Mutating an antibody Fv against a Verrucomicrobiota glutaredoxin domain-containing protein

The target, a glutaredoxin domain-containing protein from Verrucomicrobiota: MHGLNRKIGDSPTTFIVALLHPFSLTSIVMNTPILYIKSGCPWCTEALSFFSANNVRLETREVRSNKAFMEQMVKHSNQTKTPTFVHGQFVVADFDIGEFKAALNQAPAVKAELGL

The starting Fv, with heavy and light chains each numbered sequentially: VH: EVQLVESGAEVKKPGASVKVSCKASGYTFTSYYIHWVRQAPGQRLEWMGWIDAEKGDTKYSQKFQDRVTITRDTSASTAYMELSSLRSEDTAIYYCARPKKSSDDDDDDNFAGKASYWGQGTLVTVSS VL: QSALTQPASVSGSPGQSITISCTGTSSDIGGYNYVSWFQQHPGKAPKLMLYDVSNRLSGVSSRFSGSKSGNTASLTISGLQAEDEADYYCSSGTSDKTSVFGGGTKLTVL

Backbone model:
Amino acid sequence: MHGLNRKIGDSPTTFIVALLHPFSLTSIVMNTPILYIKSGCPWCTEALSFFSANNVRLETREVRSNKAFMEQMVKHSNQTKTPTFVHGQFVVADFDIGEFKAALNQAPAVKAELGL
Amino acid sequence: EVQLVESGAEVKKPGASVKVSCKASGYTFTSYYIHWVRQAPGQRLEWMGWIDAEKGDTKYSQKFQDRVTITRDTSASTAYMELSSLRSEDTAIYYCARPKKSSDDDDDDNFAGKASYWGQGTLVTVSS
Amino acid sequence: QSALTQPASVSGSPGQSITISCTGTSSDIGGYNYVSWFQQHPGKAPKLMLYDVSNRLSGVSSRFSGSKSGNTASLTISGLQAEDEADYYCSSGTSDKTSVFGGGTKLTVL
Repeated sequence: MHGLNRKIGDSPTTFIVALLHPFSLTSIVMNTPILYIKSGCPWCTEALSFFSANNVRLETREVRSNKAFMEQMVKHSNQTKTPTFVHGQFVVADFDIGEFKAALNQAPAVKAELGL
Repeated sequence: EVQLVESGAEVKKPGASVKVSCKASGYTFTSYYIHWVRQAPGQRLEWMGWIDAEKGDTKYSQKFQDRVTITRDTSASTAYMELSSLRSEDTAIYYCARPKKSSDDDDDDNFAGKASYWGQGTLVTVSS
Repeated sequence: QSALTQPASVSGSPGQSITISCTGTSSDIGGYNYVSWFQQHPGKAPKLMLYDVSNRLSGVSSRFSGSKSGNTASLTISGLQAEDEADYYCSSGTSDKTSVFGGGTKLTVL
């Protein structure tokens, strides 16, 4: 296990270049959640405000302007709707904040990791 | 937590009316529609109608439109379904349900099939 | 308004896969992608499992999947478990912006 390469906020570029081991390629990367959004989506704006207010660090991926991000989201969620939250195996698609909280309550380890 | 809590069971005589309440909590009441769906014992689910909690606009199924009235009180975060001229075949469990959020692409697709939160159901028994 | 047609019952053994069909018309399943599936255990309200043909609600096991072809939608449950024993209802939106339900299918796990 390569824990030294797994700091929160560590540069993904440095990590990717330095680690070409089959064992550790993806499992040690900093566990920054991804939020897939669409520009102009009010549900996405609400989700971003919620995560910001609760100090949840995440990476935002806009899917209207980036076809690869849309394909990633569809691979995770099997749908094209936003917002979609991905953290490891925890996926919540097409959500409002109430739906997100309900899903999170069924995943207490993820809830603890997010500080919620 | 989103919750829909319905009023208690009712026993009514044929020809009477019943009004079932559905109190919503855990979300902004005016941001979502409320659907009413019933289920007679051993029977299929039947969609009765919806209300736009913000505007108060309604849509009713053709089967019920002459007898059903759906209303709401925004200050109480409560929707109501009133069914008049009751018959024995109106004996059923009456559910209120809230859809999941609208699609980022399909805001006018407000169907009972997207109802992700349901009340506990209100049994209405119509007998003499 | 027309009801959607489902088989009255299906059965399977633990670990098997089963499929429940839901047949409508071009005015609902055939013309639009508004198919949903609900699970209902005795004495409980319906629980939304899938919507828009194949989209699982958050928290629903990936053992549940949905598809459609023409006027027929299908719910497939893989790795069947005792807890899956329930009634299953399909629904669809219609061209008239109303909602219709199927007659329900009782799933028995043997």

All structures and binding effects described here were computed, and none was measured.

1. Heavy K101→S + light N55→Y ranked lower than the starting design, which remained the reference. Heavy K101, in CDR-H3, had lain against target W43, D94, F95 and D96, forming a salt bridge with D94 and a hydrogen bond to the T82 backbone. Light N55, in CDR-L2, had rested against target Q79. The candidate could not be placed reliably on the target. Serine lacks both the reach and the charge of lysine, a plausible cause, although the tyrosine may have contributed.

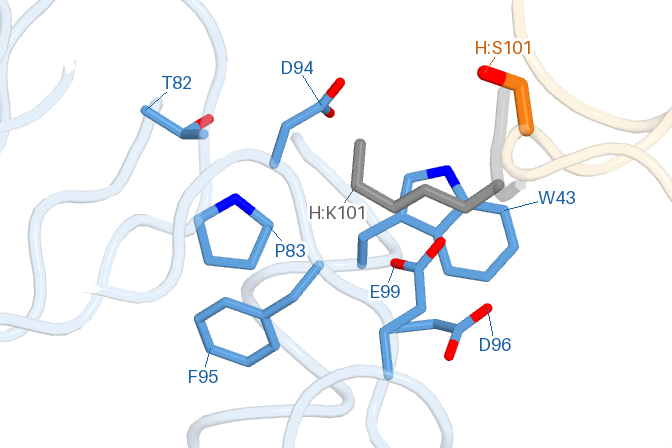
Heavy K101→S laid onto the earlier pose near target W43, T82, D94, F95 and D96, with the old side chain gray, the new one orange and target residues blue. Throughout, dashed lines are the polar contacts of just the one model drawn; the description keeps to bonds found in a majority of the models.

2. Heavy S102→M + light S54→T scored below the reference. Heavy S102 had hydrogen-bonded to target W43 through its own backbone, while light S54 had only grazed target N78. No dependable binding mode emerged. Methionine keeps the same backbone groups, so any harm from it might have come from fitting a longer side chain into the loop, but its effect was not separated from the threonine's.

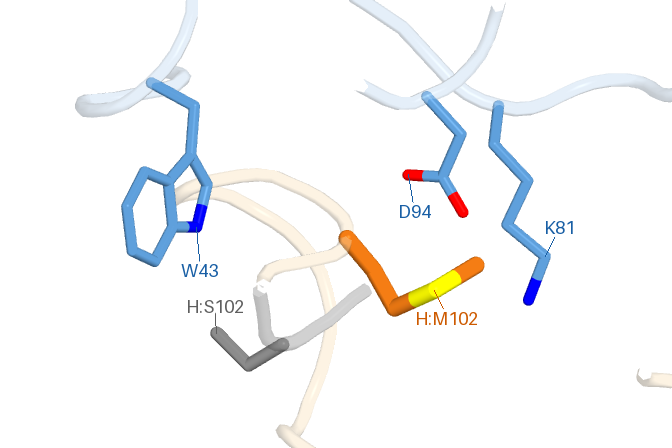
Heavy S102→M laid onto the earlier pose, with target W43, K81 and D94.

3. Light L57→Y was predicted to improve binding and became the reference. The leucine, in CDR-L2, had made no lasting contact, whereas the tyrosine lay against E99 on a target helix. Its longer, flat side chain probably bridged a gap that leucine left open. A salt bridge between heavy D106 and target K81 disappeared, so the gain did not depend on keeping that pair.

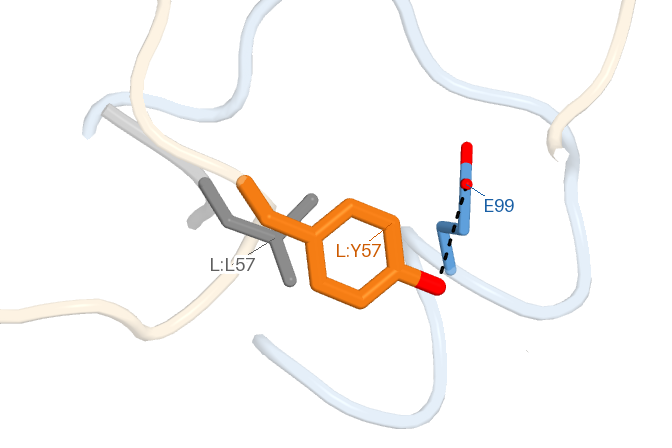
Light L57→Y beside target E99.

4. Heavy Y32→P + light Y51→R ranked far lower than the reference. Heavy Y32, in CDR-H1, had just brushed target W43 and D96, and light Y51, a framework residue, had hydrogen-bonded to target D94. The modelled complex became uncertain. Arginine might seem a natural partner for an aspartate, but heavy K100 and K101 already paired with D94, and another positive charge may have crowded them. Proline could also have distorted CDR-H1.

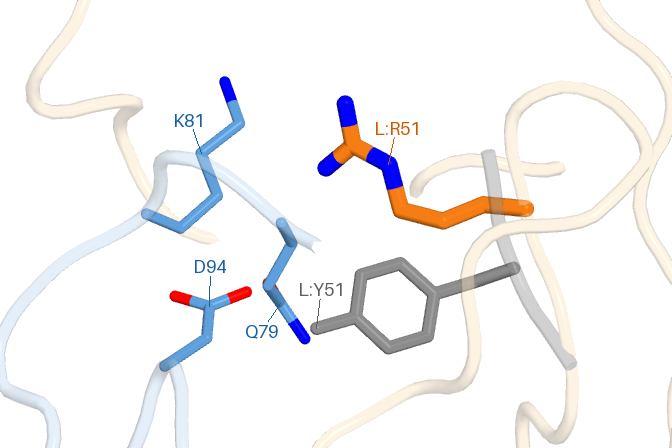
Light Y51→R near target Q79, K81 and D94.

5. With heavy D104→Y + light Y51→W, predicted binding was much weaker. Heavy D104 had sat against target K38 and C41, making a salt bridge with K38 and hydrogen bonds to both the side chain and backbone of T82. Tyrosine removed the charge and added a large ring at this polar site, while tryptophan removed the light Y51 hydroxyl, the likely donor to target D94. Either could explain why no convincing placement was found.

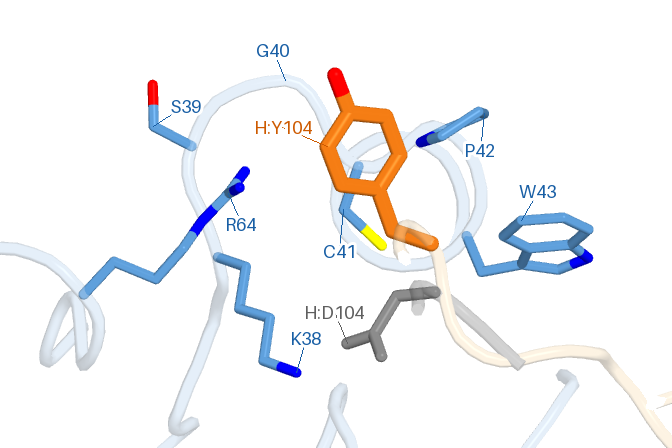
Heavy D104→Y among target K38, C41, P42, W43 and R64.

6. Heavy S102→W + heavy D104→A was predicted to be strongly deleterious. The candidate had no well-defined position on the target. Alanine is small, but it can neither pair with target K38 nor offer a side-chain hydrogen bond to T82. Alongside the previous candidate, this suggested that the carboxylate itself mattered. The evidence was indirect, because the bulky tryptophan may also have disturbed the backbone bond from heavy position 102 to target W43.

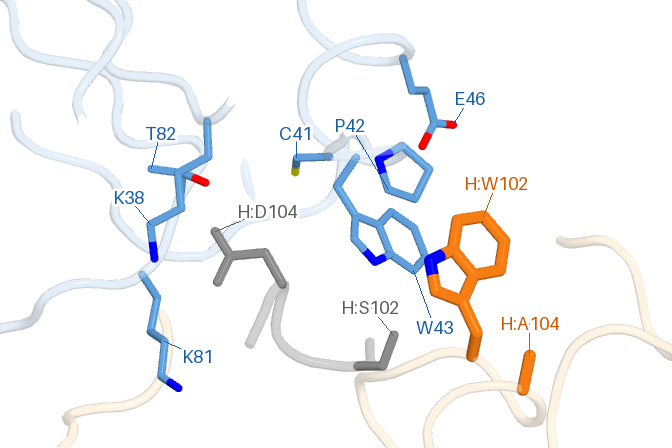
Heavy S102→W + heavy D104→A laid onto the earlier pose, near target K38, C41, W43, K81 and T82.

7. Heavy S103→I + light N55→I scored far below the reference. Heavy S103 had touched and hydrogen-bonded to target K81, and light N55 had leaned against target Q79. No trustworthy complex was obtained. Both mutations put a branched hydrocarbon where a small polar group had faced a polar target loop, which probably suited that surface poorly, though the cost could not be divided between them.

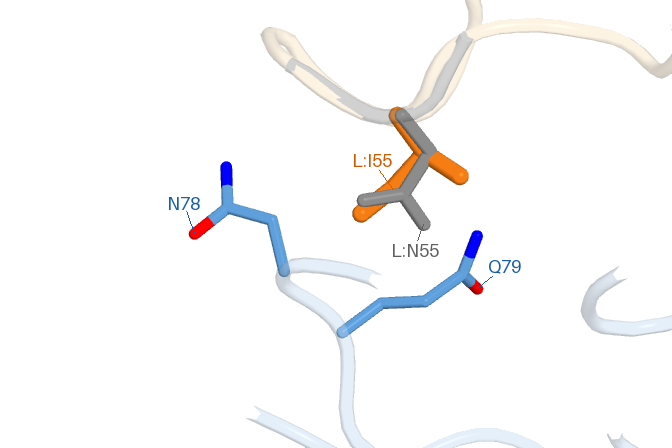
Light N55→I laid onto the earlier pose, beside target N78 and Q79.

8. Heavy K101→Y + light Y57→L was predicted to impair binding severely. The light mutation restored the original leucine, giving up the ring that had reached target E99, and so probably accounted for some of the loss. On the heavy chain, tyrosine offered an aromatic surface for target W43 and F95, but could not replace the lysine's salt bridge with D94. How the candidate would sit on the target was unresolved.

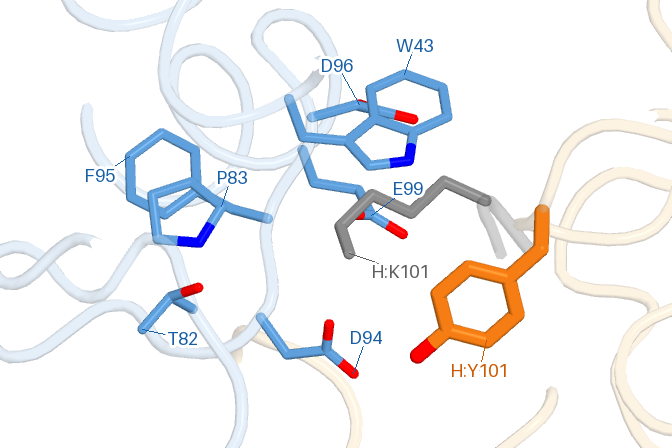
Heavy K101→Y laid onto the earlier pose, near target W43, D94, F95 and D96.

9. Heavy K100→M ranked far lower than the reference. This CDR-H3 lysine had formed salt bridges with target D94 and E99 and a hydrogen bond to the D94 backbone. Without it, no reliable binding mode was found. The mutation stood alone, and methionine retains a long, flexible chain, so the result pointed to the charged amino group as the feature this acidic patch needed.

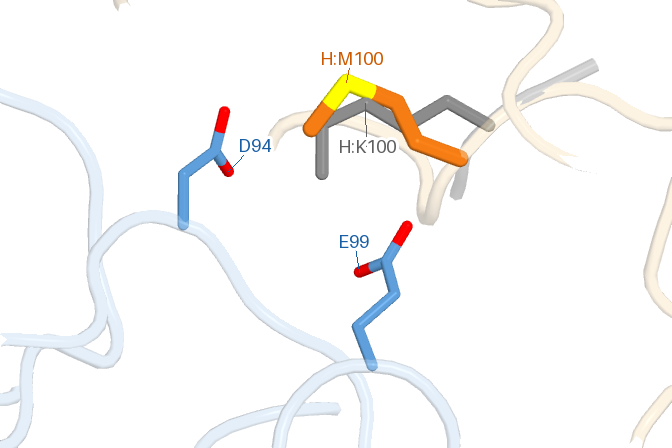
Heavy K100→M with target D94 and E99.

10. Heavy E54→K + light S99→V was predicted to be beneficial, and both mutations entered the reference. Neither position, in CDR-H2 and CDR-L3 respectively, held a steady contact with the target before or after. Elsewhere, light S58 gained a hydrogen bond to the backbone of target E99, and heavy D104 lost its contact with target C41. These small rearrangements did not clearly explain the gain or show which mutation produced it.

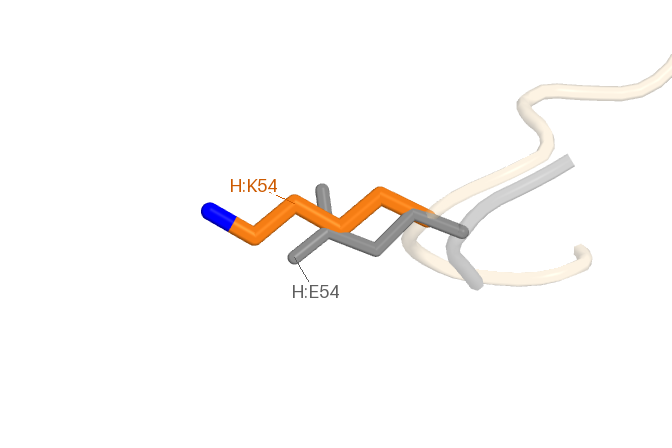
Heavy E54→K, with no target residue close enough to be drawn.

11. Heavy K101→Y + light Y51→S scored far below the updated reference. Both original residues had engaged target D94, the lysine by a salt bridge and the tyrosine by a hydrogen bond. The new tyrosine had no charge, and serine's hydroxyl was probably too close to the backbone to reach as far as the old one. The candidate's placement was unreliable, consistent with D94 losing partners from both chains at once.

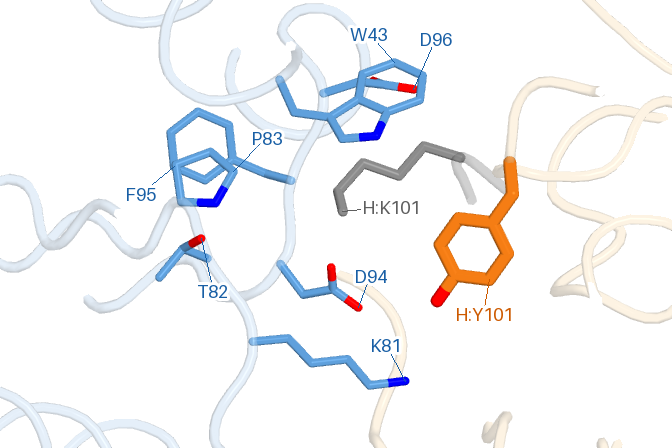
Heavy K101→Y laid onto the earlier pose, among target W43, K81, T82, D94 and F95.

12. With heavy Y32→R + heavy N110→Y, predicted binding was much stronger, and the candidate became the reference. Where heavy Y32 had only skimmed target W43 and D96, arginine lay against W43 and formed a salt bridge with D96. Its flat, charged end is well suited to an aromatic ring beside a carboxylate. Heavy Y110, in CDR-H3, lightly touched W43, where the asparagine had made no steady contact. Heavy S102 also gained a further hydrogen bond to W43 and heavy D104 regained target C41, while the bond from light S58 to target E99 was lost. The contacts made arginine the likelier contributor, but neither mutation was tried alone.

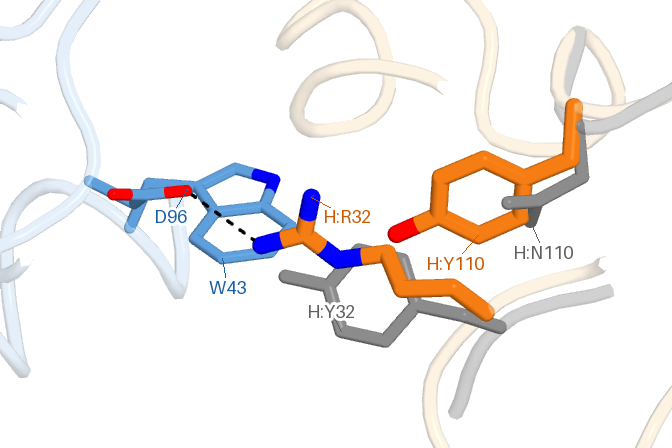
Heavy Y32→R + heavy N110→Y with target W43 and D96.

13. Heavy A115→M was predicted to be neutral and was not carried forward. Neither alanine nor methionine at this CDR-H3 position made sustained contact with the target. The larger side chain was apparently tolerated, but its added hydrophobic surface found no partner there.

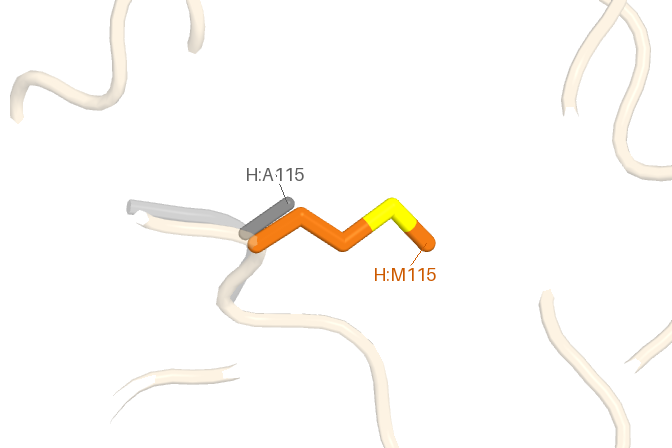
Heavy A115→M, with no target residue near enough to be shown.

14. Heavy S31→N + heavy A112→S ranked far lower than the reference. Neither original residue had been in steady contact with the target. Afterwards, heavy N31 just grazed target W43 and heavy S112 still made no lasting contact, yet the Fv shifted. Heavy R32 lost its salt bridge with target D96, and heavy S102 and S103 lost hydrogen bonds to target W43 and K81. New salt bridges joined heavy E1 to target K101 and heavy D109 to target K81, but the positive heavy K114 also came close to K81. The lost contacts fitted the outcome, although it was unclear why such mild mutations moved the Fv.

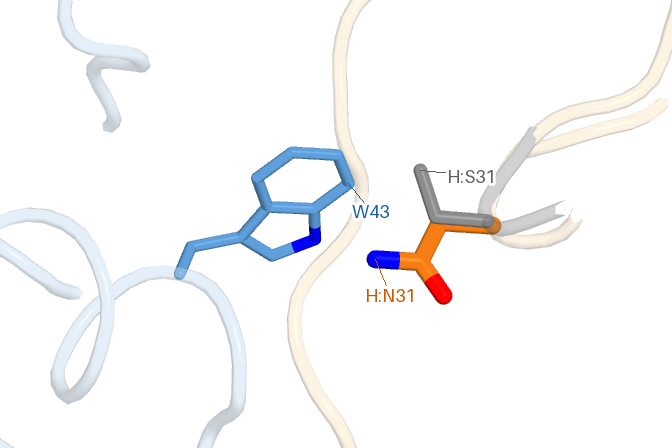
Heavy S31→N beside target W43, with the old binder laid onto the new pose.

15. Heavy R32→S + heavy K101→Q was predicted to be highly deleterious. Both original side chains had lain against target W43, with the arginine pairing with D96 and the lysine with D94. Serine is short and neutral, and glutamine can donate hydrogen bonds but cannot form a salt bridge. Removing both charges from this acidic stretch probably explained why no credible arrangement remained.

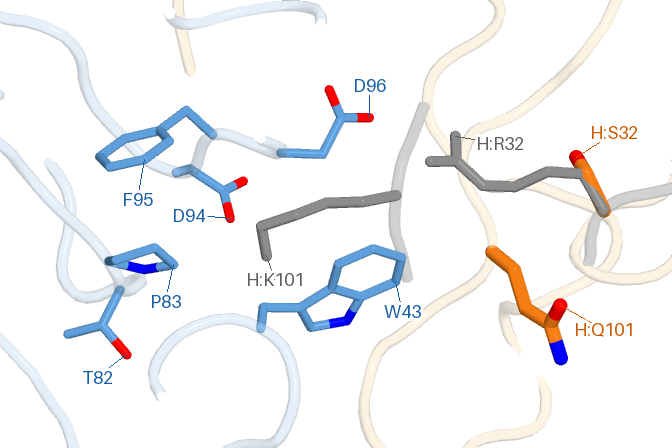
Heavy R32→S + heavy K101→Q laid onto the earlier pose, near target W43, D94, F95 and D96.

16. Heavy K101→S + light N55→H scored far below the reference. The Fv settled in a shifted position, where heavy S101 hydrogen-bonded to target K81 in place of the lysine's contacts with W43, T82 and D94 through D96. Light H55 touched target N78 and Q79 but lacked the asparagine's hydrogen bond to Q79. Heavy R32 lost its salt bridge with target D96, and heavy S102 its hydrogen bonds to W43. Heavy D106 now paired with target R64, while heavy D107 and D109 engaged K81. These new contacts apparently did not compensate for those lost around W43 and D94.

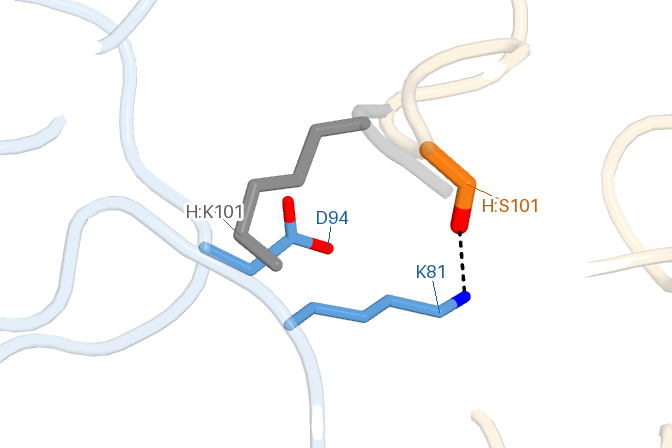
Heavy K101→S with target K81 and D94, the old binder laid onto the new pose.

17. Heavy D104→N + heavy D105→T was predicted to impair binding greatly. Heavy D104 had paired with target K38, hydrogen-bonded to T82 and touched C41 and K81, while heavy D105 had formed salt bridges with target K38, R64 and K81. The candidate could not be positioned with confidence. Both replacements were polar, and asparagine nearly matches aspartate in shape, so the loss of negative charge was the likeliest cause, although the two positions were not separated.

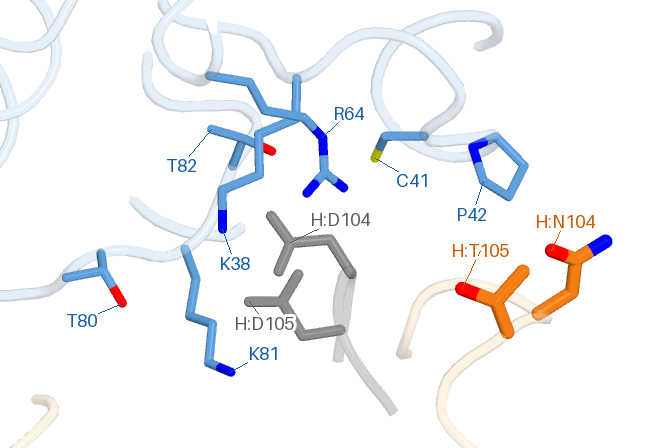
Heavy D104→N + heavy D105→T laid onto the earlier pose, near target K38, C41, R64, K81 and T82.

The best design overall was candidate 12, which carried heavy Y32→R + E54→K + N110→Y and light L57→Y + S99→V. It ranked far higher than the starting design, and its interface was predicted with confidence.

Its sequence: VH: EVQLVESGAEVKKPGASVKVSCKASGYTFTSRYIHWVRQAPGQRLEWMGWIDAKKGDTKYSQKFQDRVTITRDTSASTAYMELSSLRSEDTAIYYCARPKKSSDDDDDDYFAGKASYWGQGTLVTVSS VL: QSALTQPASVSGSPGQSITISCTGTSSDIGGYNYVSWFQQHPGKAPKLMLYDVSNRYSGVSSRFSGSKSGNTASLTISGLQAEDEADYYCSSGTSDKTVVFGGGTKLTVL

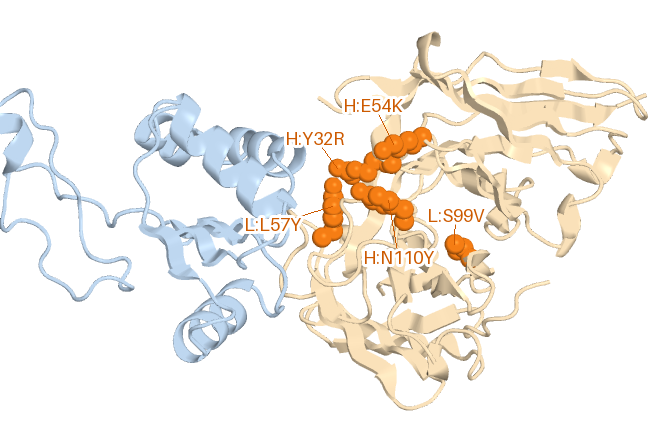
The whole final complex, with the target pale blue, the binder pale orange and side chains that differ from the start as orange spheres.

The predictions favored a binder that matched two oppositely charged patches on the target. Acidic D94, D96 and E99 called for long, positive side chains at heavy K100, K101 and R32, with the latter two also lying against target W43. Basic K38, R64 and K81 called for carboxylates at heavy D104 and D105, with D104 also bonding to target T82. Between these groups, small polar residues were favored at heavy S102 and S103, facing target W43 and K81. On the light chain, the favored residues were Y51 for hydrogen bonds to target Q79 and D94, N55 for Q79, and Y57 to reach E99.

The predictions argued against neutralizing either charged group, putting bulky hydrophobic residues at heavy positions 102 to 104, or replacing light Y51 or N55. Only heavy K100 and light Y57 had their value shown by single mutations, so the other preferences remained inferences from pairs. The gains came at positions that had made little or no contact, with the charged core left intact, though mutations at such peripheral positions could also displace the Fv.